# Side-chain preferences at a nanobody interface with a redoxin domain

A helical phenylalanine, set among hydrophobic strand residues with an arginine and a lysine-bearing loop nearby, distinguished the site studied on the redoxin domain-containing protein of an Armatimonadota bacterium. All structures and binding effects were computed rather than measured, and may be mistaken.

Target sequence: MLAFVNTEVPKAASLVAKIDALVKQYPKLRAFVVFQSGDDQKEAIQRLATKGKLQVPLVIPKELQKTVDLFKLNPKARNTFLVYTGKKVHFNAVDVTPQNFSKVAAAARAVANTD

Starting nanobody (VHH), numbered sequentially along the chain: EVQLVESGGGLVQAGDSLRLSCTASGRTISNANVAWFRQAPGKEREFVSVILLILSITDYADSVRGRFSISADSAKNTVYLQMNSLKPEDTAVYYCAVDYELSFDSFDKASSYDHWGQGTQVTVSS

Initially, that phenylalanine, target Phe71, met binder Ile54 in CDR2 and Phe104 in CDR3. CDR2 also covered target Phe32 and Val59, while CDR3 formed salt bridges with target Arg30 and Lys87.

## CDR2 and the target helix

In trial 1, p.Asn31Thr/p.Leu55Pro/p.Lys109Arg looked like a better predicted binder than the starting design. Binder Leu55 had rested on target Val59, whereas Pro55 lay against Val34, Thr67 and Phe71. Binder Ile54 gained target Glu63 and Thr67, and Ser56 gained target Pro61, although binder Leu52 and Asp114 lost their contacts. Proline's constrained ring may have shaped CDR2 to fit the helix. Thr31 and Arg109 made little or no contact, but their effects were not separable. This variant became the parent.

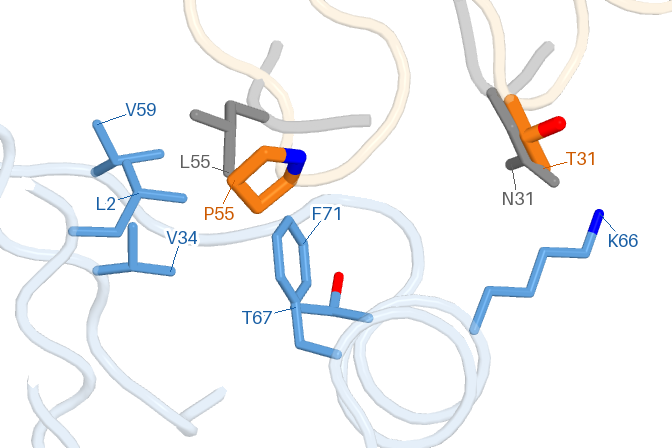
Substitutions p.Leu55Pro/p.Asn31Thr near target Val34, Lys66, Thr67 and Phe71, with old side chains gray, new ones orange and target residues blue. In every panel, a dashed line is a polar contact in that particular model; some don't hold up in repeat predictions, and the text doesn't count them.

In trial 2, p.Pro55Trp/p.Ile57Asn/p.Glu101Trp was predicted to be strongly affinity-reducing. No reliable binding arrangement emerged. Tryptophan may have been too large for the proline's niche, while polar Asn57 was a poor chemical match for target Phe32 and Val59, which isoleucine had covered.

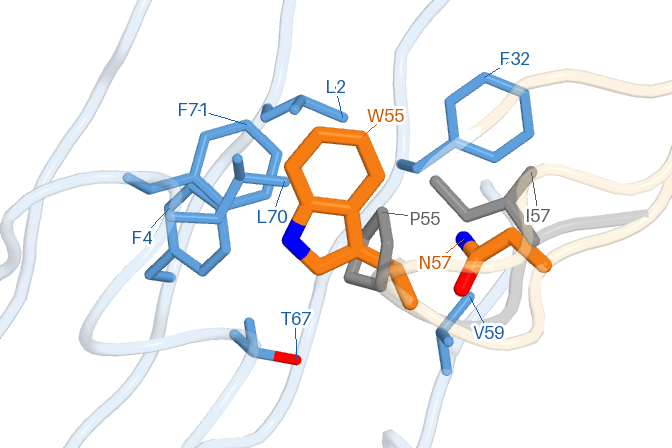
Substitutions p.Pro55Trp/p.Ile57Asn, laid onto the parent's pose, near target Phe32, Val59 and Phe71.

Following p.Ile54Asn/p.Pro55Leu/p.Ser106Glu in trial 3, modelled binding was much weaker. Binder Ile54 had spanned target Glu63, Lys66, Thr67 and Leu70, but asparagine only grazed the helix, and Leu55 kept Val34 alone. Binder Ser56 lost its hydrogen bond to the target Lys62 backbone, and Glu106 approached the similarly charged target Asp115. Lost packing and repulsion probably both contributed.

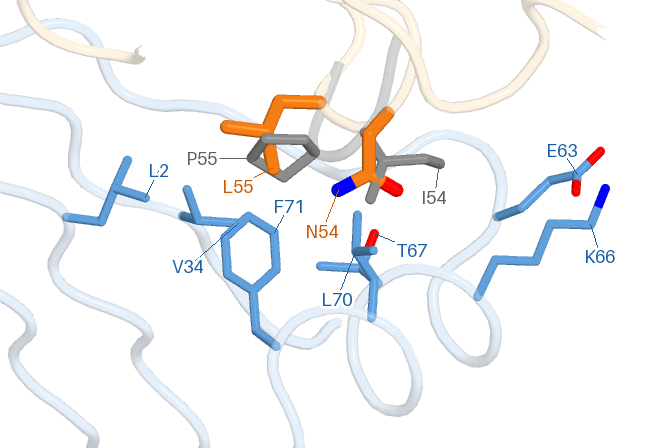
Substitutions p.Ile54Asn/p.Pro55Leu beside target Val34, Thr67, Leu70 and Phe71.

## The strand surface and its border with the helix

With p.Phe104Met/p.Phe107Ile/p.Asp108Tyr in trial 4, the nanobody was expected to bind far less strongly. Met104 still met target Leu2, Phe71 and Tyr84, but Ile107 lost the former ring's contacts with target Arg30 and Phe32. Tyr108 lay against Arg30 without the aspartate's salt bridge. The arginine thus lost both a covering ring and a countercharge, a plausible source of the decline.

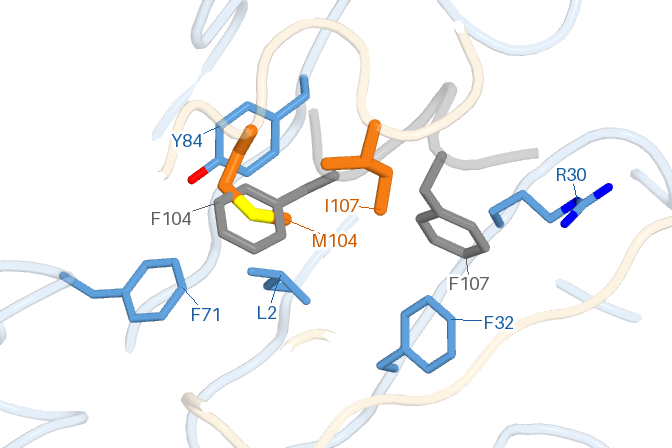
Substitutions p.Phe104Met/p.Phe107Ile among target Leu2, Arg30, Phe32, Phe71 and Tyr84.

In trial 5, p.Pro55Tyr/p.Asp99Val/p.Asp105Ile looked like a much worse predicted binder than the parent. It could not be placed with confidence. In the parent, Asp99 had paired with target Lys87, and Asp105 had hydrogen-bonded to the target Gly86 backbone. Hydrocarbon side chains could do neither, and Tyr55 may also have crowded the helix.

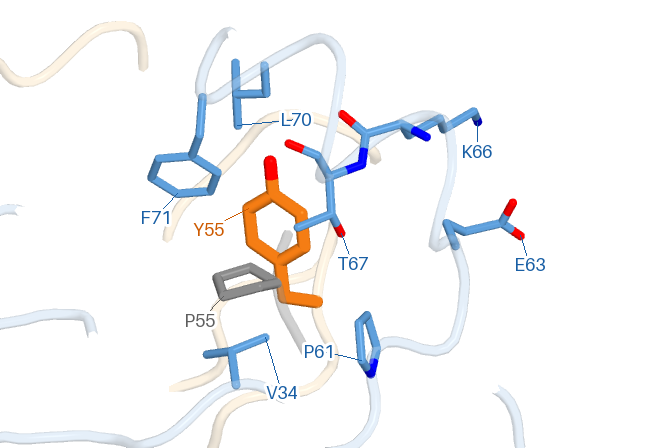
Substitution p.Pro55Tyr, laid onto the parent's pose, near target Val34, Thr67 and Phe71.

In trial 6, p.Ile54Tyr/p.Pro55Tyr/p.Glu101Asp was computed to reduce affinity sharply. The pose was again uncertain. Adjacent tyrosines may have overfilled the space along the target helix, while Asp101 kept the charge but shortened a side chain that had reached target Lys87.

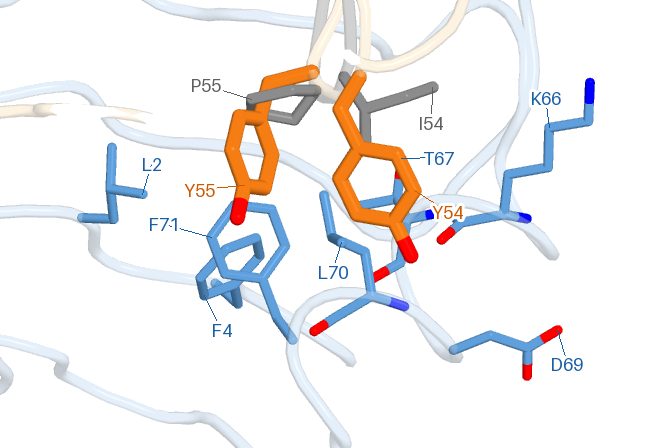
Substitutions p.Ile54Tyr/p.Pro55Tyr, laid onto the parent's pose, beside target Lys66, Thr67, Leu70 and Phe71.

Following p.Ser103Gly/p.Asp105Asn/p.Phe107Trp in trial 7, predicted binding was about as strong as before. Gly103 loosened contact with target Lys87, but Asn105 formed hydrogen bonds with target Arg30, Tyr84 and Gly86, each involving backbone atoms. Trp107 still covered target Arg30 and Phe32. This suggested that hydrogen bonding mattered more than charge at binder position 105, and that position 107 had room for a larger ring. The parent was retained.

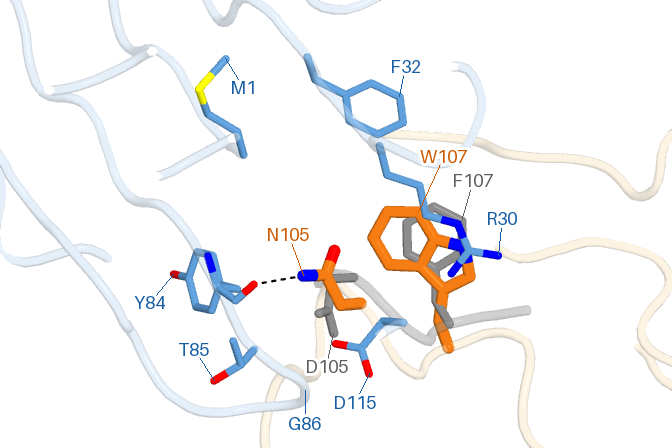
Substitutions p.Asp105Asn/p.Phe107Trp near target Arg30, Phe32, Tyr84 and Gly86.

Once given p.Pro55Thr/p.Asp59His/p.Asp108Arg in trial 8, the nanobody was expected to bind much less strongly. No dependable complex was obtained. Arg108 reversed the charge that had paired with target Arg30, making repulsion plausible. Thr55, though small, added a hydroxyl and lacked proline's ring, while binder Asp59 had made only glancing contacts.

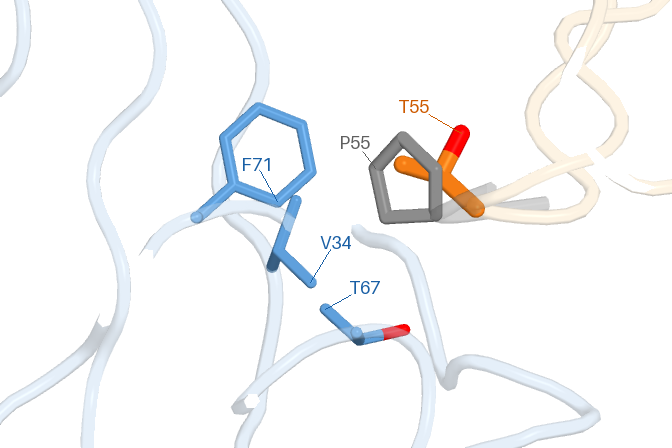
Substitution p.Pro55Thr, laid onto the parent's pose, among target Val34, Thr67 and Phe71.

In trial 9, p.Pro55Met/p.Ser56Thr/p.Phe104Trp looked like a far poorer binder in the predictions. Its position on the target was unresolved. Binder Pro55 and Phe104 had both contacted target Phe71, so enlarging them together may have crowded that surface.

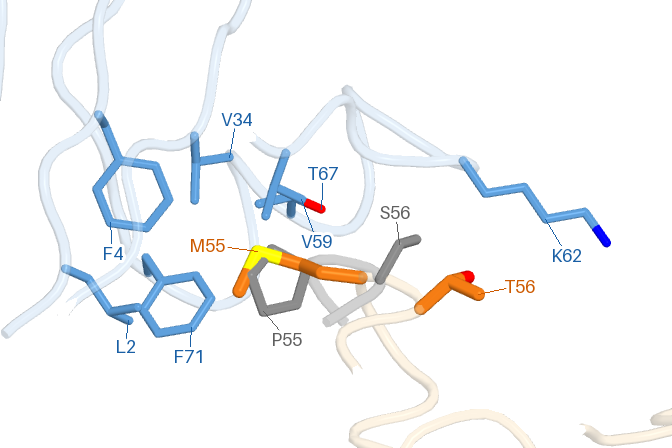
Substitutions p.Pro55Met/p.Ser56Thr near target Val34, Lys62, Thr67 and Phe71.

## Loop contacts around the hydrophobic patch

In trial 10, p.Asp105Trp/p.Asp108Glu/p.Ser112Phe was modelled as a strongly affinity-reducing change. Glu108 preserved the salt bridge with target Arg30, and Phe112 settled against target Lys87. However, Trp105 lacked the hydrogen bond to target Gly86, and binder Asp99 and Ser103 both parted from Lys87. Aromatic packing apparently did not compensate for these losses.

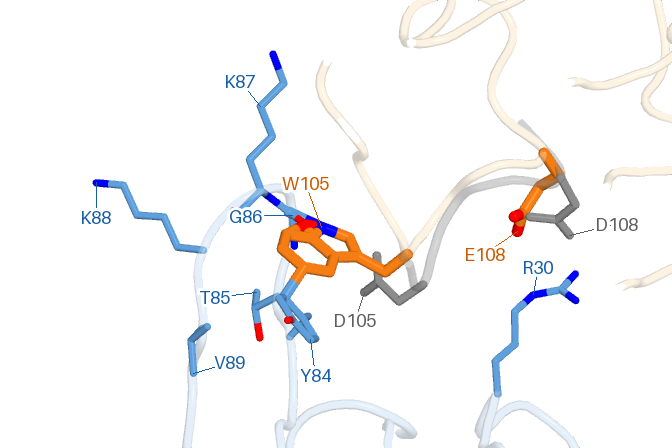
Substitutions p.Asp105Trp/p.Asp108Glu beside target Arg30, Tyr84, Gly86 and Lys87.

Following p.Pro55Leu/p.Ser56Gly/p.Leu102Gly in trial 11, computed binding was weaker. Leu55 retained target Val34 and Phe71, but Gly56 lost target Pro61 and Lys62, and Gly102 lost target Leu70. Binder Ile54 exchanged target Glu63, Lys66 and Thr67 for Phe71. CDR2 appeared to have shifted, perhaps helped by glycine's flexibility.

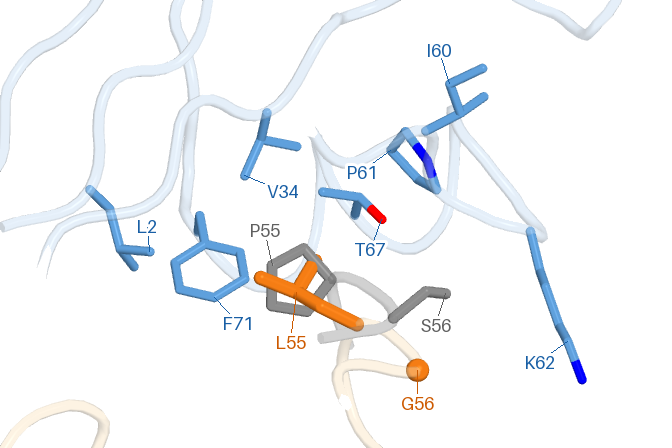
Substitutions p.Pro55Leu/p.Ser56Gly near target Val34, Pro61, Lys62 and Phe71.

With p.Asp59Ser/p.Leu102Trp/p.Phe104Ile in trial 12, the nanobody was expected to bind less strongly. Trp102 left target Leu70 and took over Leu2, Phe71 and Tyr84, the former partners of binder Phe104. Ile104 met target Leu2, Phe32 and Tyr84, and Ser59 made no lasting contact. A ring supplied from position 102 may have fitted this patch less well than one from 104.

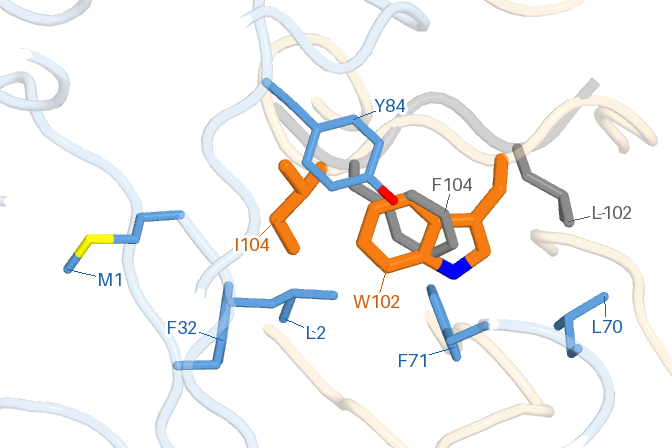
Substitutions p.Phe104Ile/p.Leu102Trp among target Leu2, Phe32, Leu70, Phe71 and Tyr84.

In trial 13, p.Leu102Pro/p.Ser106Val/p.Phe107Tyr looked like a better predicted binder than the parent. Tyr107 preserved packing against target Arg30 and Phe32 and added a hydrogen bond to the arginine. Val106 rested on target Gly86, which serine had only brushed. Pro102 gave up target Leu70, but the backbone of binder Glu101 gained a hydrogen bond to target Lys87, possibly because proline restrained the loop. No substitution could be credited alone, and all were carried into the new parent.

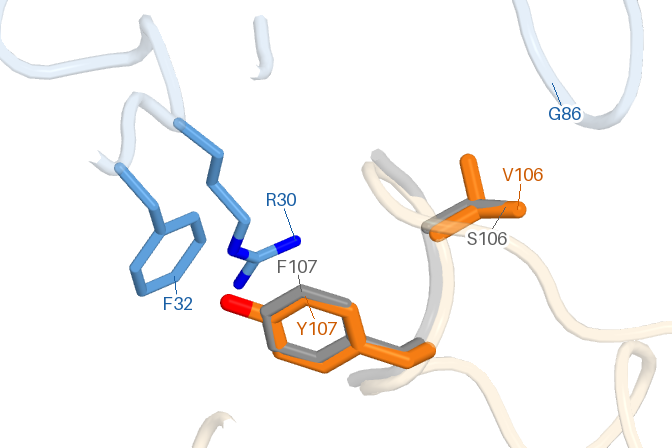
Substitutions p.Phe107Tyr/p.Ser106Val beside target Arg30, Phe32 and Gly86.

In trial 14, p.Asp99Asn/p.Phe104Tyr/p.Val106Ile was predicted to be roughly affinity-neutral. Tyr104 and Ile106 kept their predecessors' partners, as might be expected of similar side chains. Target Lys87 lost its salt bridge to binder position 99 and its contacts with Glu101 and Ser103. The contacts did not explain why this cost so little. The parent was unchanged.

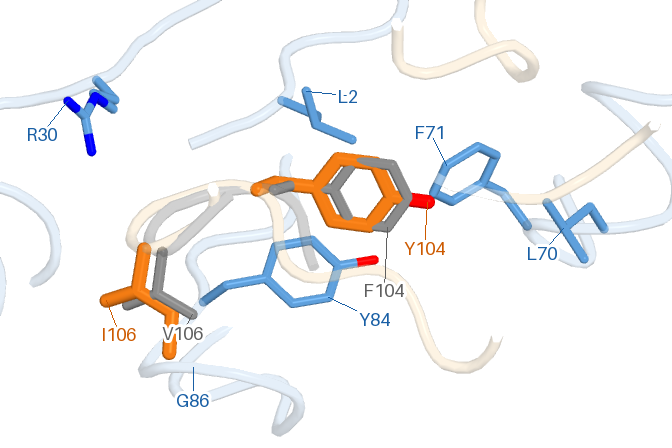
Substitutions p.Phe104Tyr/p.Val106Ile near target Leu2, Phe71, Tyr84 and Gly86.

Following p.Ser30Val/p.Pro55Lys/p.Glu101Asp in trial 15, predicted binding was far weaker. No convincing pose was found. Binder Ser30 had only skimmed target Lys66, and Glu101 had bonded through its backbone. The likeliest cause, though not isolated, was therefore the charge of Lys55 beside hydrophobic target Val34 and Phe71.

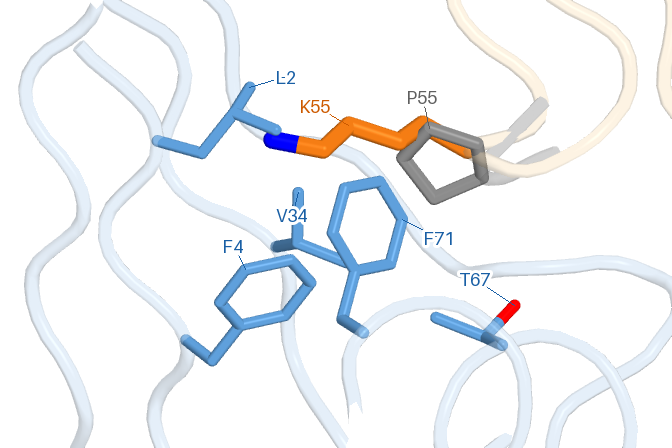
Substitution p.Pro55Lys, laid onto the parent's pose, near target Val34, Thr67 and Phe71.

## The interface as a whole

The best design came from trial 13 and combined p.Asn31Thr/p.Leu55Pro/p.Lys109Arg with p.Leu102Pro/p.Ser106Val/p.Phe107Tyr. It was predicted to bind far better than the starting nanobody, with a confidently modelled interface.

Final sequence: EVQLVESGGGLVQAGDSLRLSCTASGRTISTANVAWFRQAPGKEREFVSVILLIPSITDYADSVRGRFSISADSAKNTVYLQMNSLKPEDTAVYYCAVDYEPSFDVYDRASSYDHWGQGTQVTVSS

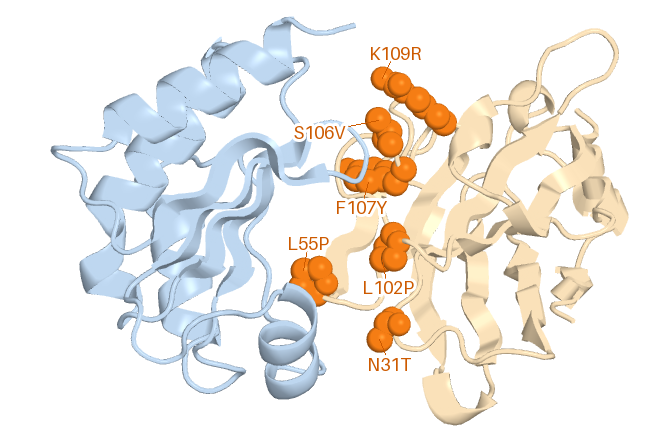
The final complex, with the target pale blue, the binder pale orange and side chains that differ from the start as orange spheres.

In CDR2, the predictions favored hydrophobic Ile54 along the target helix, compact Pro55 against target Val34 and Phe71, Ser56 bonded to the target Lys62 backbone, and Ile57 over target Phe32 and Val59. Every variant that replaced Pro55 fared worse, although each carried other substitutions, and only those with leucine kept a credible pose.

In CDR3, they favored phenylalanine or tyrosine at 104 against target Leu2, Phe71 and Tyr84, and aspartate or asparagine at 105 beside target Gly86. Target Arg30 was best served by an aromatic residue at 107 and an acidic one at 108. Pro102, Val106 and Tyr107 were favored as a group, whereas the salt bridge to target Lys87 appeared dispensable in one setting.

The predictions disfavored combinations that put bulk or charge at binder position 55, made 54 or 57 polar, removed the ring at 104 or 107, made 105 hydrophobic, or left target Arg30 without an acidic partner.